User: What surface does this minibinder cover on its target, a bacterial DUF7718 domain-containing protein?

Target: MEYKSYVHMLTPTDRKRYQHLREGKKISGFVVQYETKIGDKWYPVVRYDTAHGVAHKDVLNHRGLREKVMLGEMDYKEALNLADVDIRENWTSYRAQFLRRMGKSTTPP

Starting binder: MEEKVKRLVEVLKKKFQEYKDMGLTPALAWEYVVDNRPEQEMALVEMGIKDRKEINEVIKEFKKEMEKVKEEYLKQ

The predicted pose of the binder on its target:
């Protein structure tokens, strides 16, 4: 079994965390997590993982609660690619939503 | 076996605390770290335990140990 873990910095205060477990040619588990730094602390904002044998997406808030987004049954390679693309394309929208829920907004109505 | 279970418990307790420090509720931190078999497997492989049979045995005992302390963790 093989484990891979790395962090990709999107900006100095925004990062994408990857963790993969591989058994032979098959991905047997993963975590892909977008995190943003507010003050001196990093907060998870969006997380994809394979807990309970299927891929899940969680959208978190500053109080440490999550909204679960159903992905349906999906091949783990497809789910991992989806997670990578979603975070790469949409992390600024997720960050804006996270900050709005904290009571911080930089955009006028 | 007992030493490996103890090491796994220690590693994942640290991860649980890290998620709480990042603002997660105790229940969600528990779910992400303790009630998450891929996380347990990743931790074991990182510790150098890569045999499927040994992984299954360590996780079985790990679950028994963590059940004893679950209520304490969730009340934090």
């Amino acid at each position: 079994m093989e484990y891979k873990s790395y962090v990709h910095m999107l900006t100095p205060t925004d990062r994408k965390r990857y963790q993969h477990l591989r058994e032979g040619k098959k991905i047997s588990g993963f975590v892909v997590q977008y995190e943003t730094k507010i003050g001196d602390k990093w907060y998870p904002v969006v997380r994809y993982d394979t807990a309970h044998g299927v891929a899940h997406k969680d959208v978190l808030n500053h109080r440490g609660l999550r909204e679960k987004v159903m992905l349906g049954e999906m091949d783990y390679k497809e789910a991992l690619n989806l997670a990578d693309v979603d975070i790469r394309e949409n992390w600024t929208s997720y960050r804006a939503q996270f900050l709005r829920r904290m009571g911080k907004s930089t955009t006028p109505p | 076996m007992e030493e490996k279970v103890k090491r796994l418990v220690e590693v994942l307790k640290k991860k649980f605390q890290e998620y709480k420090d990042m603002g997660l509720t105790p229940a969600l931190a528990w779910e992400y770290v303790v009630d998450n078999r891929p996380e347990q497997e990743m931790a074991l492989v990182e510790m150098g335990i890569k045999d499927r049979k040994e992984i299954n045995e360590v996780i079985k005992e790990f679950k028994k140990e963590m059940e004893k302390v679950k209520e304490e963790y969730l009340k934090q």

Advisor: Mostly strands and adjoining loops, including a largely nonpolar patch around target Y3, L21 and F30 and a charged stretch with R47, D58 and R66. All structures and binding effects here are model predictions, not experimental findings. Each trial is compared with the template, the best design so far.

User: What do L to M at position 12, K to E at 14 and M to F at 42 do?

Advisor: Predicted affinity rises, and this becomes the template. Binder F42 keeps methionine's contacts with target Y3, Q19, H20, L21 and F30 and adds G29 and V31, while binder N36 gains a hydrogen bond to target D49. The ring plausibly fills the patch better. Positions 12 and 14 make no lasting target contact, but no substitution is tested alone.

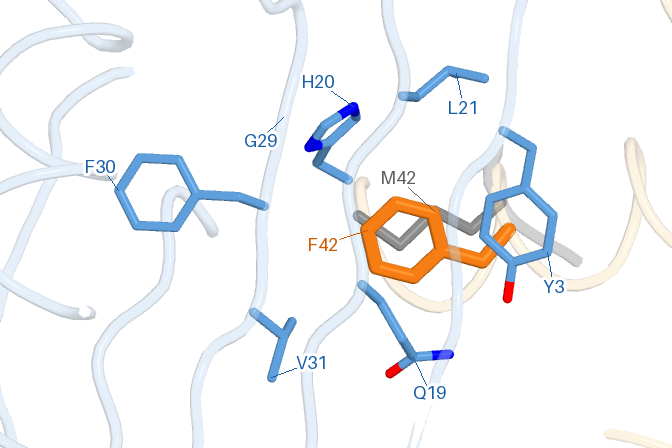
M to F at position 42 beside target Y3, Q19, L21 and F30, with the old side chain gray, the new orange and the target blue. Only one of the repeated predictions is pictured each time, with dashes for its possible hydrogen bonds; the text follows the consensus of the predictions, so the two can differ.

User: How about E to L at position 31 with E to G at 41?

Advisor: The pair is computed to be strongly unfavorable, with no reliable placement of the binder. Leucine cannot keep binder E31's salt bridge to target R66, and glycine may loosen helix 3 where it meets target L21.

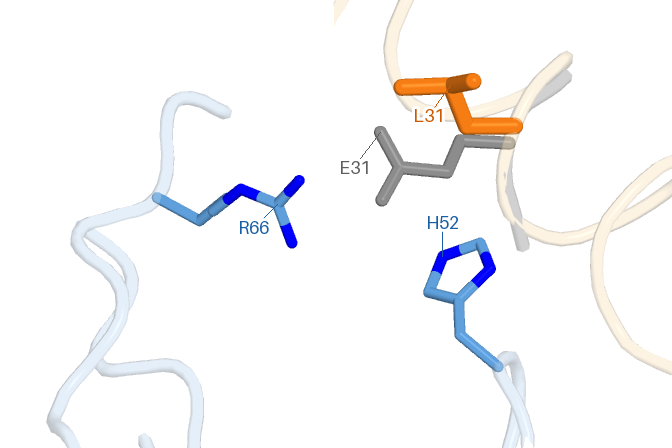
E to L at position 31, overlaid on the template's pose, near target H52 and R66.

User: And L to M at position 24 with E to D at 31?

Advisor: Predicted affinity falls sharply. Binder M24, in a loop, keeps target P44 but loses L60, and the shorter D31 still pairs with target R66. These small changes hardly explain the drop.

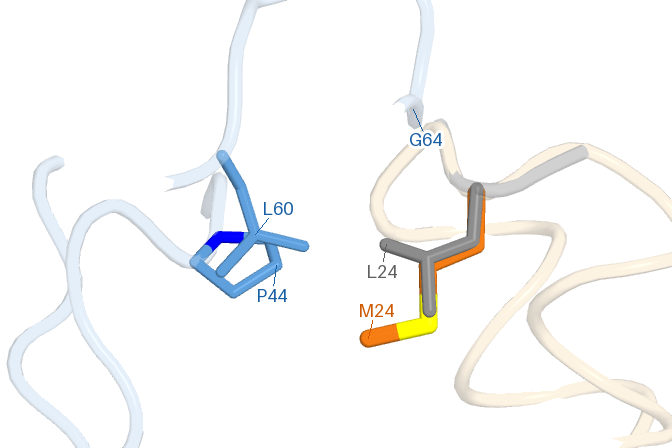
L to M at position 24, with target P44, L60 and G64.

User: What about K to R at position 20 and N to S at 36?

Advisor: They are predicted to stabilize the complex, and both join the template. Binder residue 20 has no persistent target contact either way. In its loop, binder S36 stays against target A51 but gives up the hydrogen bond to D49, so the contacts leave the gain unexplained.

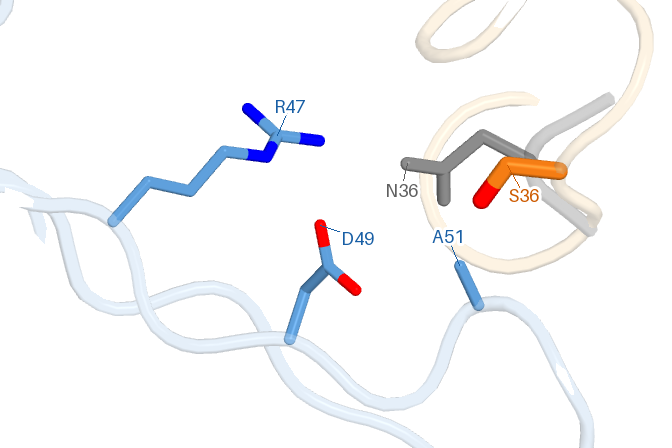
N to S at position 36, with target R47, D49 and A51.

User: What follows from E to R at position 41 and K to E at 50?

Advisor: They are expected to reduce affinity greatly. The binder shifts pose, and both positions lose their faint contacts, with target L21 and M1 respectively. Such marginal contacts say little about why it moves.

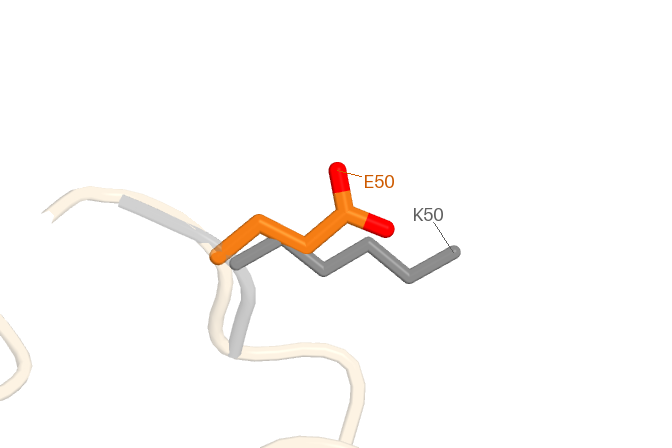
K to E at position 50, with the old binder overlaid on the new pose.

User: And F to L at position 42 with V to W at 45?

Advisor: This is predicted to impair binding severely. Binder F42 spanned the nonpolar patch and V45 touched target M1, Y3 and L21; their replacements reach only Y3. Leucine may be too small, or tryptophan may prop helix 3 away.

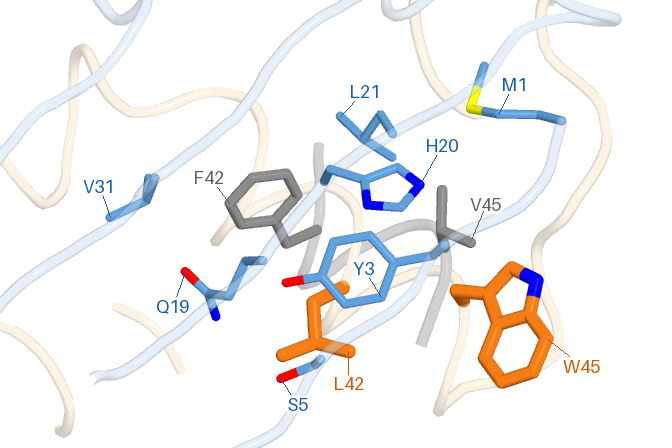
F to L at position 42 and V to W at 45, near target M1, Y3 and L21.

User: How do E to F at position 46 and R to A at 52 fare?

Advisor: Predicted affinity drops steeply, and the pose is uncertain. The new side chains cannot supply binder E46's hydrogen bond to target Y3 or binder R52's salt bridge to target E23. Either loss could matter.

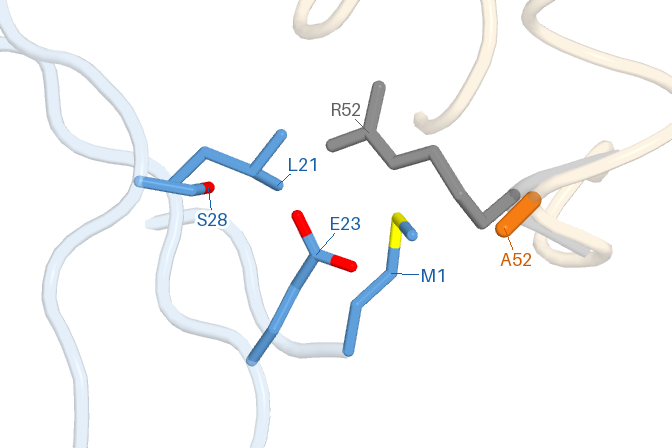
R to A at position 52, overlaid on the template's pose, near target M1 and E23.

User: What of L to M at position 24 with E to R at 39?

Advisor: The combination is predicted to destabilize the complex greatly. Binder M24 retains target P44. On helix 3, binder R39 hydrogen-bonds to target Q19 but puts a positive charge beside target R47, formerly glutamate's salt-bridge partner. Repulsion is plausible, though M24 also appeared in an earlier unfavorable trial.

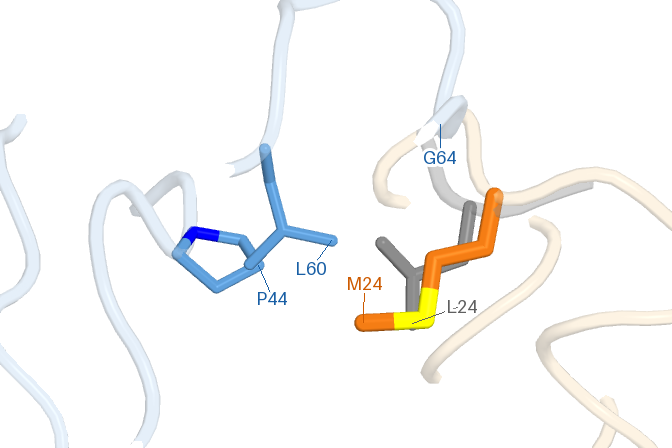
L to M at position 24, beside target P44, L60 and G64.

User: Suppose M to T at position 22, L to M at 24 and E to L at 46?

Advisor: Together they are computed to be very unfavorable. Binder T22 keeps target P44 but loses E35 and W42, probably being too short, while M24 still touches P44. Binder L46 meets target Y3 without a hydrogen bond, and binder T25 loses its backbone bond to target G64.

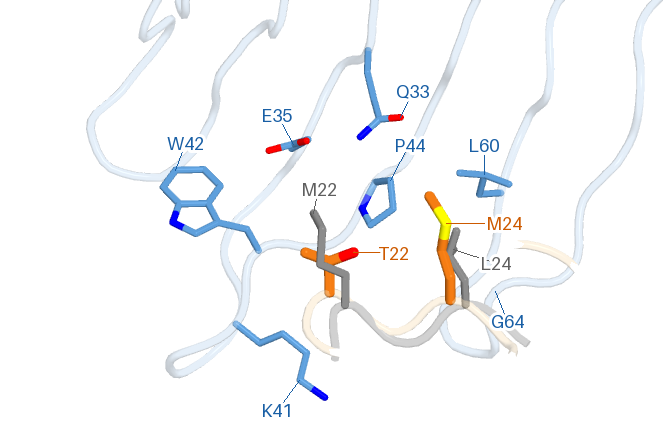
M to T at position 22 and L to M at 24, near target E35, W42 and P44.

User: And L to M at position 24, E to Q at 31 and F to Y at 42?

Advisor: Predicted affinity falls a long way, with no dependable pose. Binder Q31 lacks the charge that paired with target R66, and Y42 would bring a hydroxyl to the nonpolar patch. Neither can be separated from M24's effect.

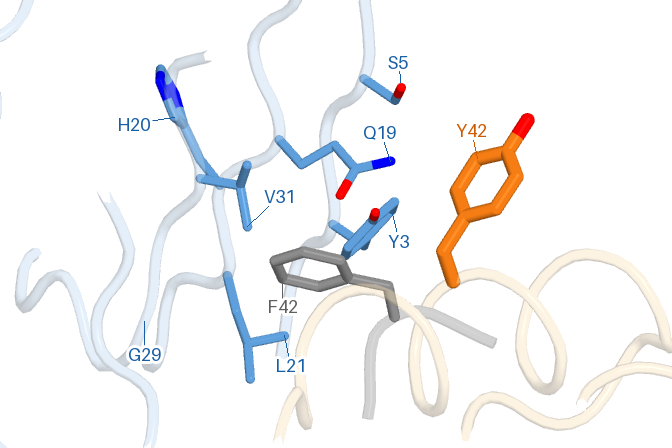
F to Y at position 42, with target Y3, Q19, L21 and V31.

User: What happens with E to K at position 31, S to K at 36 and E to L at 46?

Advisor: A large reduction in affinity is expected, and the binder's placement is doubtful. In the template's pose, binder K31 could repel target R66, K36 might crowd target A51, and L46 could not hydrogen-bond to target Y3.

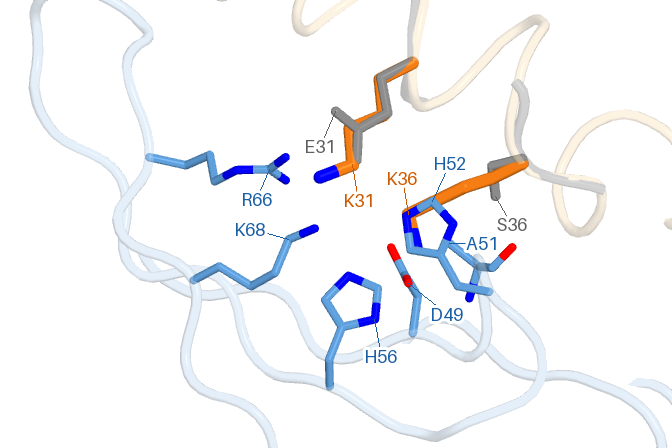
E to K at position 31 and S to K at 36, overlaid on the template's pose, near target A51 and R66.

User: How about M to Q at position 22, L to N at 28 and S to L at 36?

Advisor: These are predicted to impair binding badly. Binder Q22 trades contact with target E35 for a hydrogen bond to W42's backbone. Binder N28 leaves target R66 for G64 and L65, bonding to the latter's backbone, and L36 keeps target A51. The new bonds may not repay the lost nonpolar contact and binder T25's lost backbone bond to target G64.

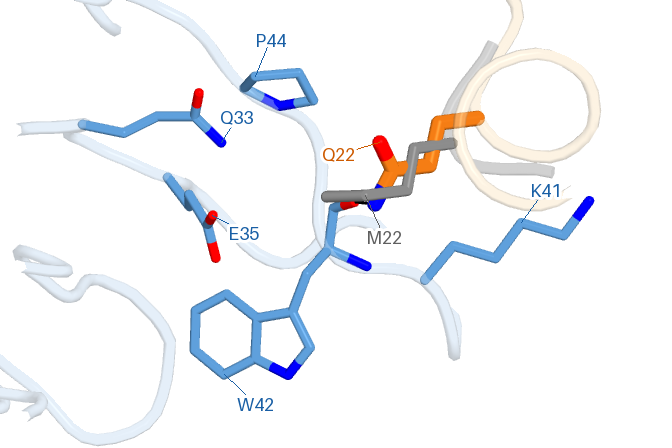
M to Q at position 22, with target E35, W42 and P44.

User: And P to I at position 38, F to M at 42 and K to S at 75?

Advisor: Predicted affinity falls heavily, and the pose changes. Binder residue 38 leaves target T50 and residue 42 leaves the nonpolar patch, merely grazing target S5 and K4 respectively. Position 75 stays out of contact. Methionine occupied that patch in the starting design, so losing proline early in helix 3 may contribute.

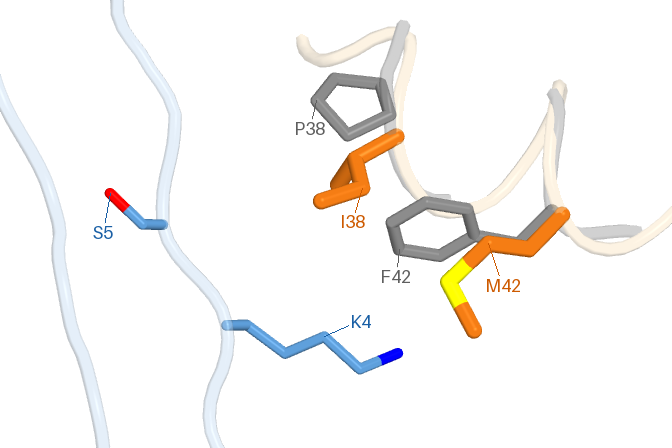
P to I at position 38 and F to M at 42, with the old binder overlaid on the new pose, near target K4 and S5.

User: What do E to Q at position 39 and R to K at 52 do?

Advisor: They are computed to be unfavorable, though less so than the other setbacks so far. Binder Q39 exchanges the salt bridge with target R47 for a hydrogen bond to Q19. On helix 4, binder K52 preserves the bridge to target E23 but loses M1. Keeping that charge without introducing repulsion may limit the cost.

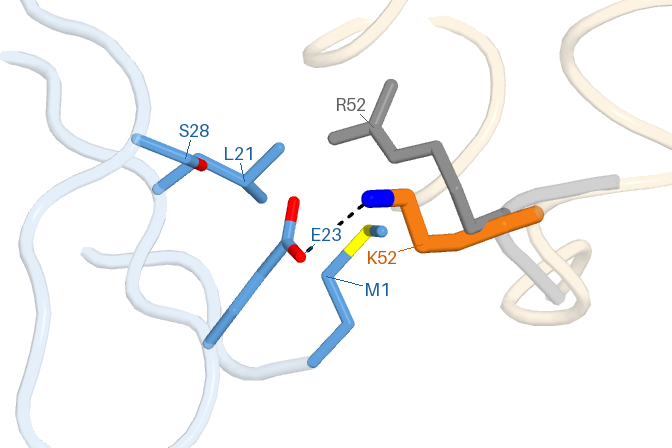
R to K at position 52, with target M1 and E23.

User: What about T to L at position 25, E to V at 46 and K to N at 50?

Advisor: Marked destabilization of the complex is predicted. In a changed pose, binder residue 25 leaves target G64 and L65 for N81, while V46 and N50 lose touch with target Y3 and M1. Threonine's bond to G64 used its backbone, so any effect of leucine on it is probably indirect.

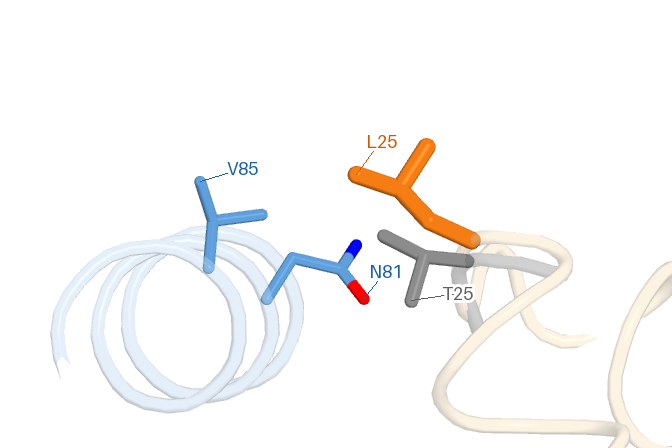
T to L at position 25, with the old binder overlaid on the new pose, near target N81 and V85.

User: And Y to K at position 32, P to Y at 38 and R to F at 52?

Advisor: They are expected to reduce affinity sharply, and no trustworthy pose emerges. Binder Y32, on helix 2, lay against target R47 and hydrogen-bonded to D58; lysine could repel R47. Binder Y38 is much bulkier beside target T50, and F52 cannot form a salt bridge to target E23.

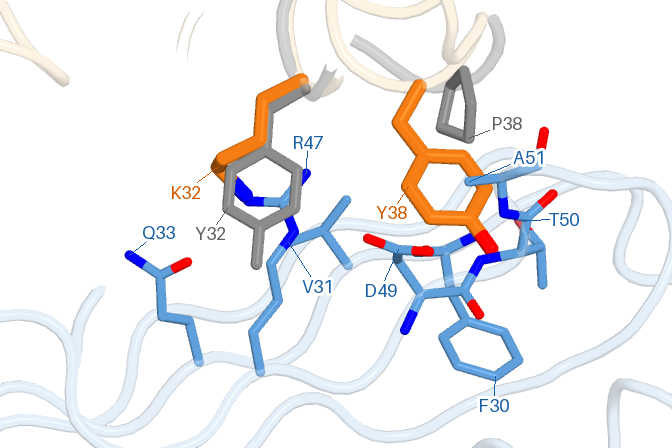
Y to K at position 32 and P to Y at 38, overlaid on the template's pose, near target R47 and T50.

User: How do Y to K at position 19, G to E at 23 and E to R at 46 fare?

Advisor: The set is computed to be highly unfavorable. Binder K19 replaces a hydrogen bond to target R47 with a nearby like charge, and R46 touches target Y3 without bonding. Binder E23 gains target Y43 and a salt bridge to K41, but binder positions 23 and 25 lose their backbone bonds to target G64. The loop may need glycine's flexibility.

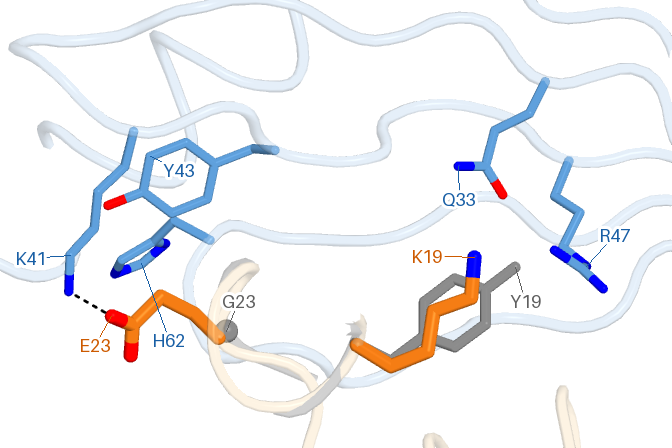
Y to K at position 19 and G to E at 23, near target K41, Y43 and R47.

User: And Y to E at position 32 with E to T at 46?

Advisor: Predicted affinity falls steeply, with the pose unresolved. Binder E32 lacks the ring that rested against target R47 and could repel D58, while T46 may be too short to bond to target Y3.

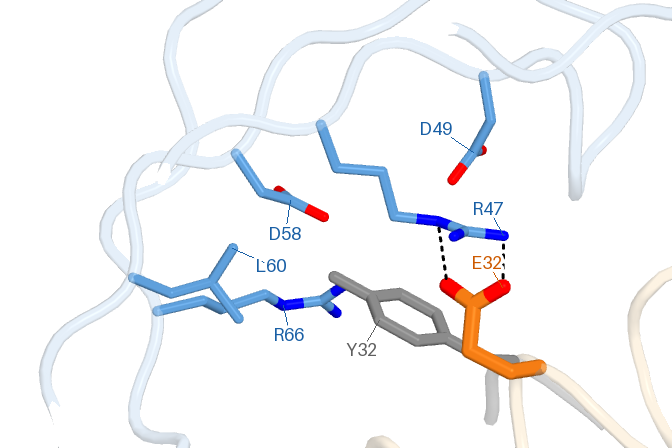
Y to E at position 32, with target R47, D49 and D58.

User: Which design comes out best?

Advisor: The template carrying M12, E14, R20, S36 and F42. It has a confidently modelled interface and is predicted to improve binding greatly over the start.

Its sequence: MEEKVKRLVEVMKEKFQEYRDMGLTPALAWEYVVDSRPEQEFALVEMGIKDRKEINEVIKEFKKEMEKVKEEYLKQ

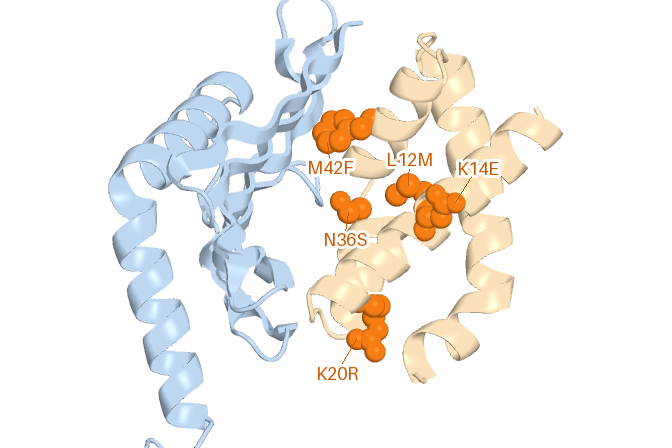
The final complex, with the target pale blue, the binder pale orange and the changed side chains as orange spheres.

User: What does this target want from a binder?

Advisor: The predictions favor phenylalanine at binder position 42 and a compact valine at 45 over the patch around target Y3 and L21. They favor acids at binder 31 and 39 facing target R66 and R47, glutamate at 46 for target Y3, and arginine at 52 for target E23 and M1. Binder tyrosines 19 and 32 suit target R47.

Binder M22, L24 and L28 supply nonpolar contact, G23 and T25 make backbone bonds to target G64, and compact S36 and P38 meet target A51 and T50.

The predictions disfavor positive charges near the target's arginines, changes that strip contact from the nonpolar patch, and new polar contacts that cost the backbone bonds to G64. Because every trial combines substitutions, these preferences remain inferences.